A phenylalanine on a loop near the target's N-terminus stood out at this site, with side chains from two binder helices gathered around its ring. The target was a NUDIX domain-containing protein from Bacillales, and the binder was a 94-residue minibinder. Every structure here was modelled, and every verdict on binding was a prediction drawn from the modelled interface rather than a measurement.

Target sequence: MKEKLIFGEKFNHLKYQRRDGYYAVIIDTNKQQVASVLTAKRSYFLPGGGIEEDETPEECLRRELLEETGYEINIGSYIGKAQRYFISPQNEPLLSNGIFFIAEFIEKVQEPMDDDHHLRWINLDQVDNLFFHEHHSWAVKKASQRFN

Starting binder: HEPQTIEEFLAELERLSKQAEVMLKKLEAAGLEQMADYLKRLMQAVRELQQAAREMGDNPTEEQEMAWLFRSARTVANLRQLIQVAGAVVKALQ

A model of the two together, with the target as the first chain:
């Protein structure tokens, strides 16, 4: 049975909209760092995002990584799903439904297409301090356990 | 305008903390316990950020300052959003 974790606060008087996203956890085990994306709003995220049009999950991950980092990736094993209730900057109650995969960079093949997303390597012990979403931090920690 | 420096964030956190105190009383009176409890946790996060700023002193490392600024930006955003949404729910229940 796949582990499911729910983070954040669900308020009974609000109606939440679900947003699905596919994310890559890419760990440099020698440096004990994880690849992340720093946004213009001073928030760190795992690279990834939502499916567009008729994409498969793998097509989505490859597209998002190419757009955000400029790299081709190898998609590895499934880590799990986790969710987070939050209120967006537009005051929308949202449920972020994250689907997480281990991945590895192959090769940088272009410059990132997003000018407002910057690839950063952050220390594994800093994910709780820097990541915007708790379930992204959870995914990194779960993935890191596989390399111990 | 959005805070950028430690001083600006501390001022915004203090302003929001005062607004949160007023909203907390309204939430408790309305019986909105989940929102009240979450608001209390955010108010505690403000106190922790204020204490952390005092402990950093005049010469924080770049890493300390960046972590503090990111935590503060997240807390400011969460407070603003909760205060607005809570206010709307309280008004709708009246």
């Amino acid at each position: 049975m796949k582990e499911k974790l729910i983070f954040g606060e669900k308020f009974n008087h609000l109606k939440y909209q679900r947003r699905d996203g596919y994310y890559a956890v890419i760990i440099d085990t020698n440096k004990q760092q994880v690849a992340s994306v720093l946004t213009a709003k001073r928030s760190y995220f795992l690279p990834g995002g939502g499916i567009e049009e008729d994409e498969t999950p793998e097509e989505c991950l490859r597209r998002e990584l190419l757009e955000e980092t400029g790299y081709e990736i190898n998609i590895g094993s499934y880590i799990g799903k986790a969710q987070r209730y939050f209120i967006s900057p537009q005051n929308e109650p949202l449920l972020s439904n994250g689907i997480f995969f281990i991945a590895e960079f192959i090769e940088k093949v272009q410059e990132p297409m997003d000018d407002d997303h910057h690839l950063r390597w952050i220390n594994l012990d800093q994910v709780d301090n820097l990541f915007f979403h708790e379930h992204h931090s959870w995914a990194v920690k779960k993935a890191s356990q596989r390399f111990n | 305008h959005e805070p950028q420096t430690i001083e600006e964030f501390l001022a915004e956190l203090e302003r929001l903390s005062k607004q949160a105190e007023v909203m907390l009383k309204k939430l408790e009176a309305a019986g909105l316990e989940q929102m009240a409890d979450y608001l209390k946790r955010l108010m505690q996060a403000v106190r922790e950020l204020q204490q952390a700023a005092r402990e950093m002193g005049d010469n924080p490392t770049e890493e300390q300052e960046m972590a503090w600024l990111f935590r503060s930006a997240r807390t400011v955003a969460n407070l603003r959003q909760l205060i607005q949404v809570a206010g709307a729910v309280v008004k709708a229940l009246q």

That ring, target Phe11, met binder Gln34, Met35 and Tyr38 from helix 2 and Leu82 from helix 3. Helix 3 also reached the target strands around Tyr44 and Ile87 and the loop bearing Phe132. Each round was built on, and compared with, the current lead, the best design so far.

Round 1 tried p.Gln84Asn, shortening a helix 3 amide that hydrogen-bonded to target Asn91. When this swap went into the binder, predicted affinity rose, and the variant became the current lead. Asn84 only grazed Asn91, while binder Gln81 traded its hydrogen bond to the target's Ser88 backbone for packing against Ser88 and Pro89. The shorter side chain may have let this stretch settle more snugly.

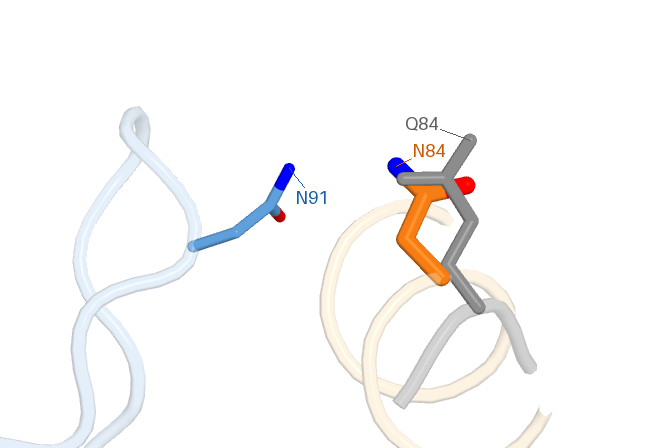
The p.Gln84Asn swap beside target Asn91, with the old side chain gray, the new one orange and the target residue blue. The close-ups each come from a single predicted structure, whose polar contacts are dashed; the discussion ignores those that don't recur across predictions.

Round 2 combined p.Phe9Val/p.Leu82Tyr. Phe9, on helix 1, had brushed target Arg42, and Leu82 had rested against target Phe11. With these swaps introduced, binding was predicted to weaken sharply, and the current lead stayed. No reliable placement of the binder emerged. A buried tyrosine hydroxyl or lost bulk in helix 1 could have been responsible.

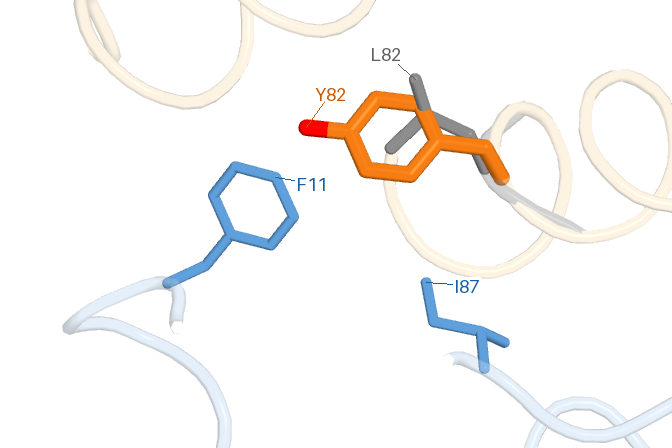
The p.Leu82Tyr swap with target Phe11 and Ile87.

Round 3 tested p.Arg41Glu/p.Arg71Lys. Arg41, on helix 2, had formed a salt bridge with target Glu9, whereas Arg71, on helix 3, had no lasting target partner. Edited this way, the binder was expected to bind far less strongly, and the pair was dropped. Its position on the target became uncertain. Repulsion between glutamates was a plausible cause, though neither swap was tested alone.

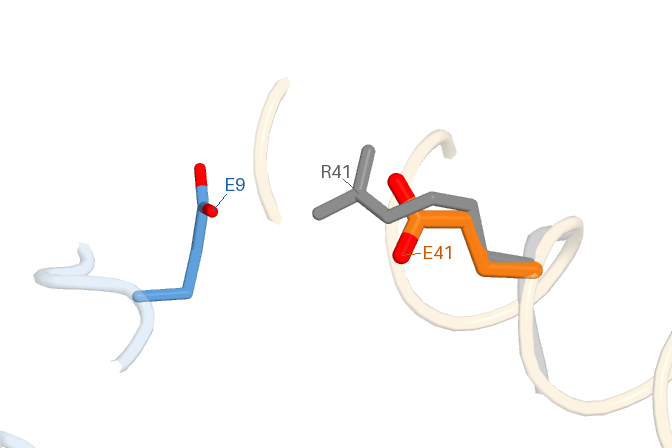
The p.Arg41Glu swap with target Glu9.

Round 4 made p.Ala77His, at a helix 3 position with no consistent target contact. When histidine went in, predicted affinity rose greatly, giving a new current lead. His77 hydrogen-bonded to the backbone of target Ile87 and lay against Pro89 and Phe132, while binder Met66 gained contact with target Leu130. The ring probably filled space that alanine could not reach, offering both a flat packing face and a polar nitrogen.

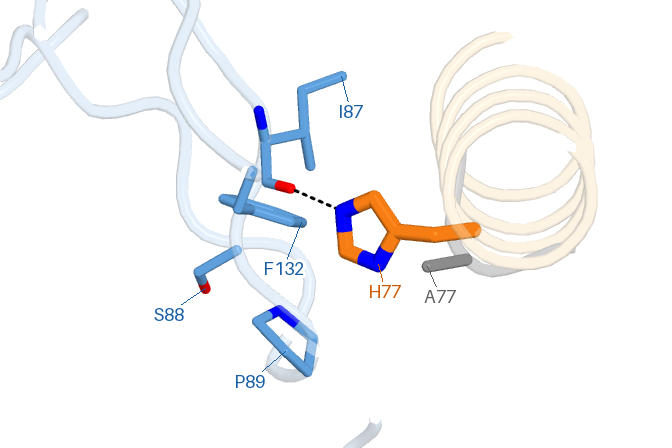
The p.Ala77His swap among target Ile87, Ser88, Pro89 and Phe132.

Round 5 paired p.Arg41Lys/p.Glu63Ala. Arg41 had bridged to target Glu9, and Glu63, on helix 3, had touched and hydrogen-bonded to target Gln126 while lying near the like-charged Asp125. With both introduced, computed binding weakened greatly, so neither was kept. The complex could not be modelled with confidence. Losing the bond to Gln126, or arginine's reach, may have outweighed any relief from repulsion.

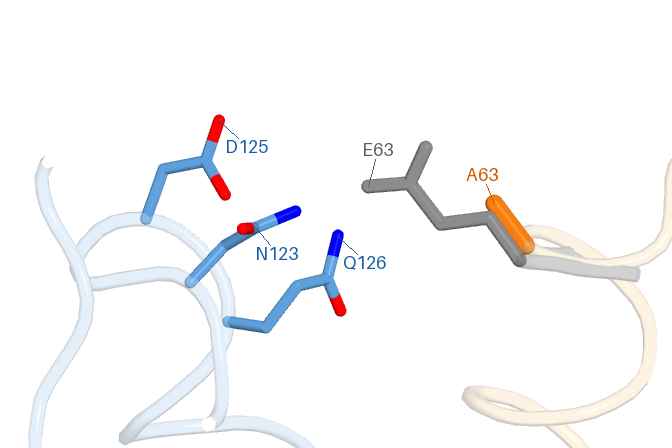
The p.Glu63Ala swap with target Asn123, Asp125 and Gln126.

Round 6 tried p.Met35Phe, replacing a helix 2 side chain nestled against target Phe11 and Leu14. So edited, the binder was predicted to bind much less strongly, and methionine stayed. Phe35 kept those partners and added target His13, so the contacts did not explain the loss.

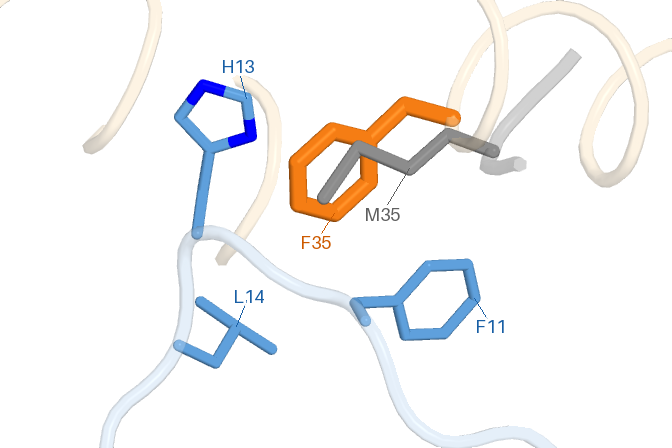
The p.Met35Phe swap with target Phe11, His13 and Leu14.

Round 7 made p.Arg74Ser on helix 3. Arg74 had hydrogen-bonded to the backbone of target Asp128, Asn129 and Phe131 and leaned on Phe132. When serine took its place, predicted affinity fell steeply, and the current lead stood. No dependable bound arrangement was found. Serine was probably too short to reach that backbone or cover the aromatic ring.

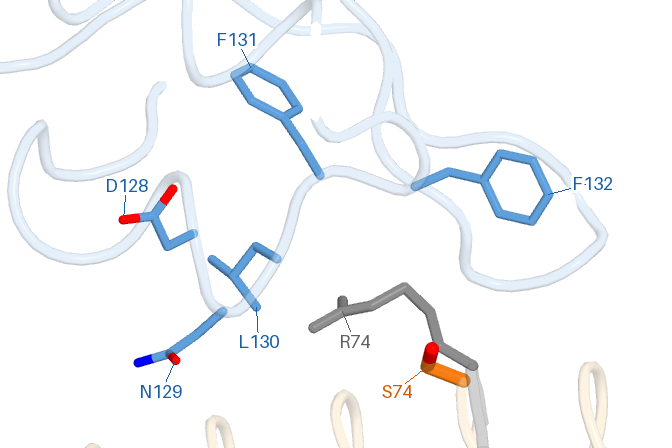
The p.Arg74Ser swap with target Asp128, Asn129, Leu130, Phe131 and Phe132.

Round 8 combined p.Glu2Asp/p.Gln81His. Glu2, in the binder's opening loop, had no regular partner, while Gln81, on helix 3, had touched target Ile87 and Pro89 and hydrogen-bonded to Asn91 and the Ser88 backbone. With these introduced, binding was predicted to improve, and both were carried forward. Asp2 formed a salt bridge with target Lys41, and His81 kept glutamine's contacts except the Ser88 bond. Either the charge pairing or the ring's packing could have helped.

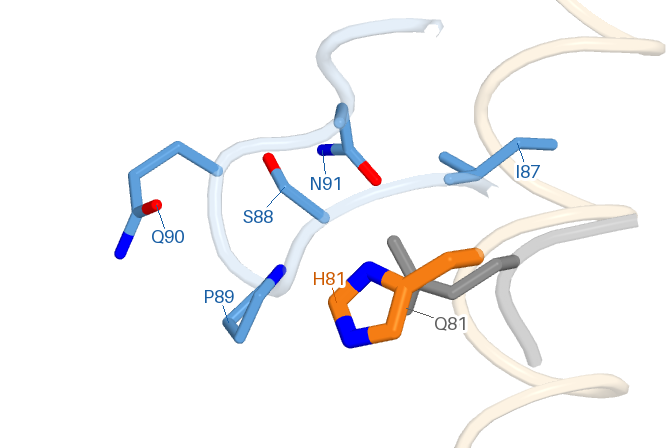
The p.Gln81His swap with target Ile87, Ser88, Pro89, Gln90 and Asn91.

Round 9 tested p.Phe70Ala/p.Leu82Phe, both on helix 3. Phe70 had lain across target Leu38, Arg42, Ser43, Tyr44 and Leu130, and Leu82 against target Phe11. Edited this way, the binder was expected to bind more strongly, and it became the current lead. Ala70 retained Tyr44 and Leu130, Phe82 spanned target Phe11 and Ile87, and binder Gln4 gained a hydrogen bond to the target's Ala40 backbone. Binder Asp2 still touched target Lys41 but lost the salt bridge. Removing a bulky ring may have let the binder seat more comfortably.

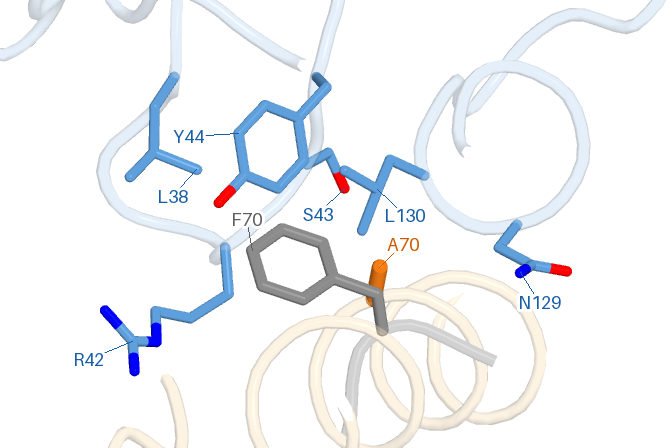
The p.Phe70Ala swap with target Leu38, Arg42, Ser43, Tyr44, Asn129 and Leu130.

Round 10 made p.Arg41Asn, exchanging the salt-bridge partner of target Glu9 for a neutral amide. When this went into the binder, predicted affinity held, leaving the current lead unchanged. Asn41 made no persistent target contact. The bridge therefore seemed dispensable in this design, which cautioned against blaming its loss alone for rounds 3 and 5.

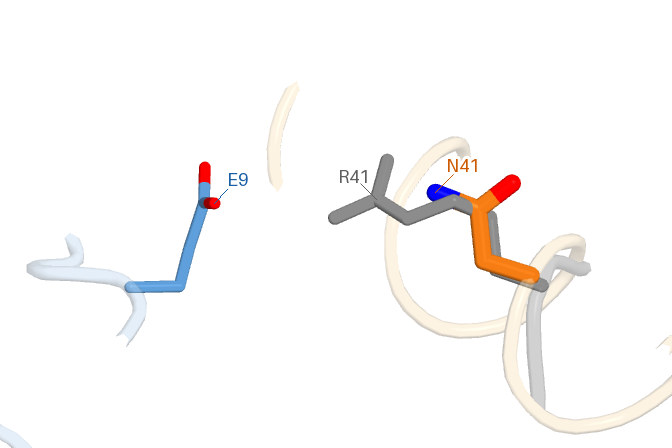
The p.Arg41Asn swap with target Glu9.

Round 11 paired p.Gln4Met/p.Asn84Tyr. Gln4, in the opening loop, had bonded to the target's Ala40 backbone and touched Arg42, and Asn84 now rested on target Asn91. With both introduced, computed binding stayed about the same, and neither was adopted. Met4 hydrogen-bonded to Arg42 through its own backbone, binder Pro3 and Leu69 also met that arginine, and Tyr84 still touched Asn91. Gains and losses apparently balanced.

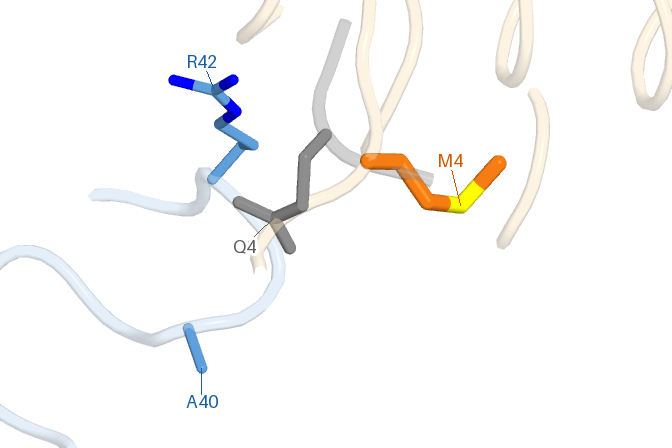
The p.Gln4Met swap with target Ala40 and Arg42.

Round 12 tried p.Phe82Leu, restoring leucine where the ring had touched target Phe11 and Ile87. So edited, the binder was predicted to bind about as strongly, and Phe82 stayed. Leucine reached only Phe11. The extra contact thus seemed to matter little, pointing to p.Phe70Ala as the likelier source of the gain in round 9.

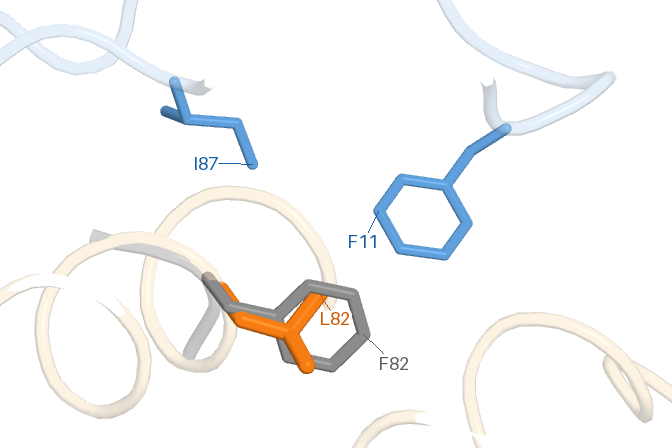
The p.Phe82Leu swap with target Phe11 and Ile87.

Round 13 combined p.Arg41Lys/p.Ala70Gln. Arg41 had paired with target Glu9, and Ala70 had sat against target Tyr44 and Leu130. When these went in, predicted affinity fell, and the variant was set aside. Lys41 lost the bridge, while Gln70 kept alanine's partners and bonded to the target's Arg42 backbone. Since round 10 had tolerated losing the bridge, crowding at binder position 70 was a reasonable but unproven explanation.

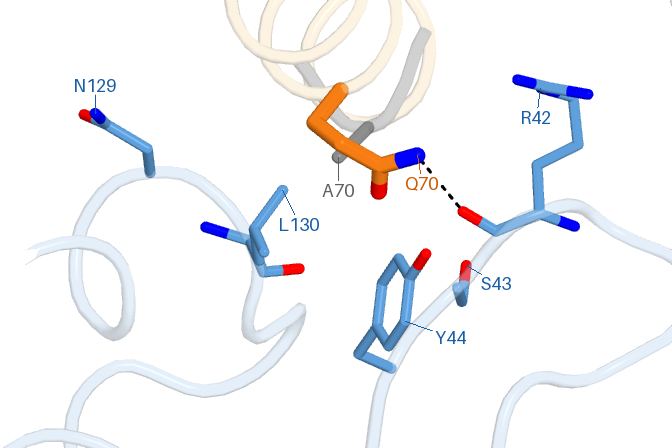
The p.Ala70Gln swap with target Arg42, Ser43, Tyr44, Asn129 and Leu130.

Round 14 tested p.Arg74Phe/p.His81Thr. Arg74 had bonded to the backbone of target Asn129 and Phe131 and covered Phe132, and His81 had engaged target Ile87, Pro89 and Asn91. With the pair introduced, binding was expected to stay about level, so the current lead remained. Phe74 kept only Phe132, and Thr81 only Ile87. Set beside the serine result, this suggested that covering Phe132 mattered more than the backbone bonds, although the second swap blurred the comparison.

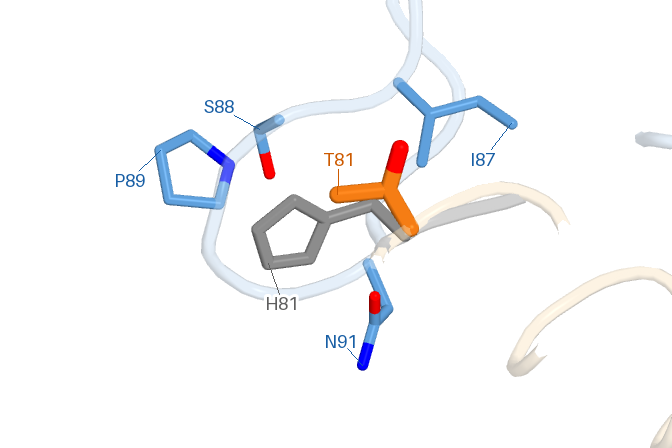
The p.His81Thr swap with target Ile87, Ser88, Pro89 and Asn91.

Round 15 returned to p.Met35Phe, with methionine still lying against target Phe11 and Leu14. Edited this way, the binder was predicted to bind about as strongly, and the swap was not kept. Phe35 again added target His13. The same partners had accompanied a large loss in round 6, so the effect apparently depended on the rest of the binder.

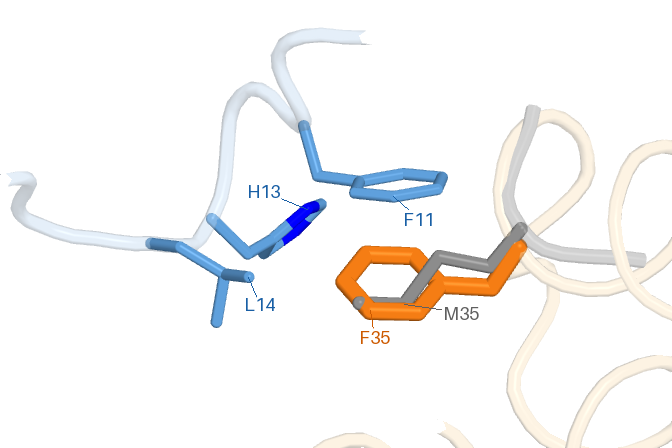
The p.Met35Phe swap beside target Phe11, His13 and Leu14.

The best design overall came from round 9 and carried p.Glu2Asp/p.Phe70Ala/p.Ala77His/p.Gln81His/p.Leu82Phe/p.Gln84Asn. Its interface was modelled with confidence, and its predicted binding was far better than the starting binder's.

Final binder: HDPQTIEEFLAELERLSKQAEVMLKKLEAAGLEQMADYLKRLMQAVRELQQAAREMGDNPTEEQEMAWLARSARTVHNLRHFINVAGAVVKALQ

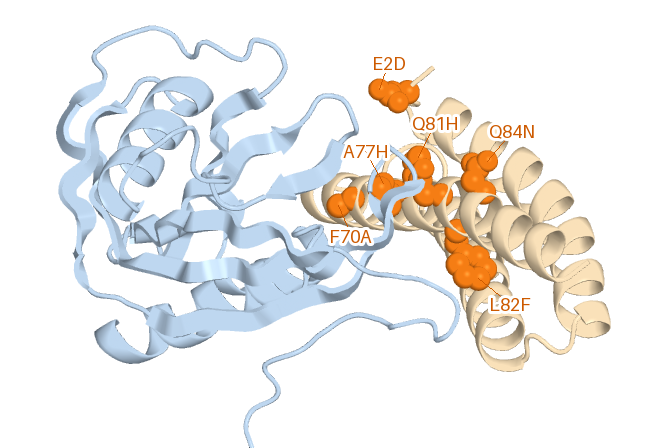
The whole final complex, with the target pale blue, the binder pale orange and side chains that differ from the start as orange spheres.

The predictions favored a binder whose helix 3 carried most of the interface. The clearest gain came from histidine at 77, bonding to the target's Ile87 backbone and packing against Pro89 and Phe132. They also favored a small residue at 70, a side chain at 74 large enough to cover target Phe132, and asparagine over glutamine at 84. Leucine or phenylalanine served at 82, joining binder Gln34, Met35 and Tyr38 around target Phe11, with methionine the safer choice at 35. Binder Asp2 and His81 helped as a pair, while positions 4, 41, 81 and 84 tolerated some change.

The predictions argued most directly against serine at binder position 74. Evidence from paired swaps alone also counselled against glutamate or lysine at 41, glutamine at 70, tyrosine at 82, and trimming binder Phe9 or Glu63.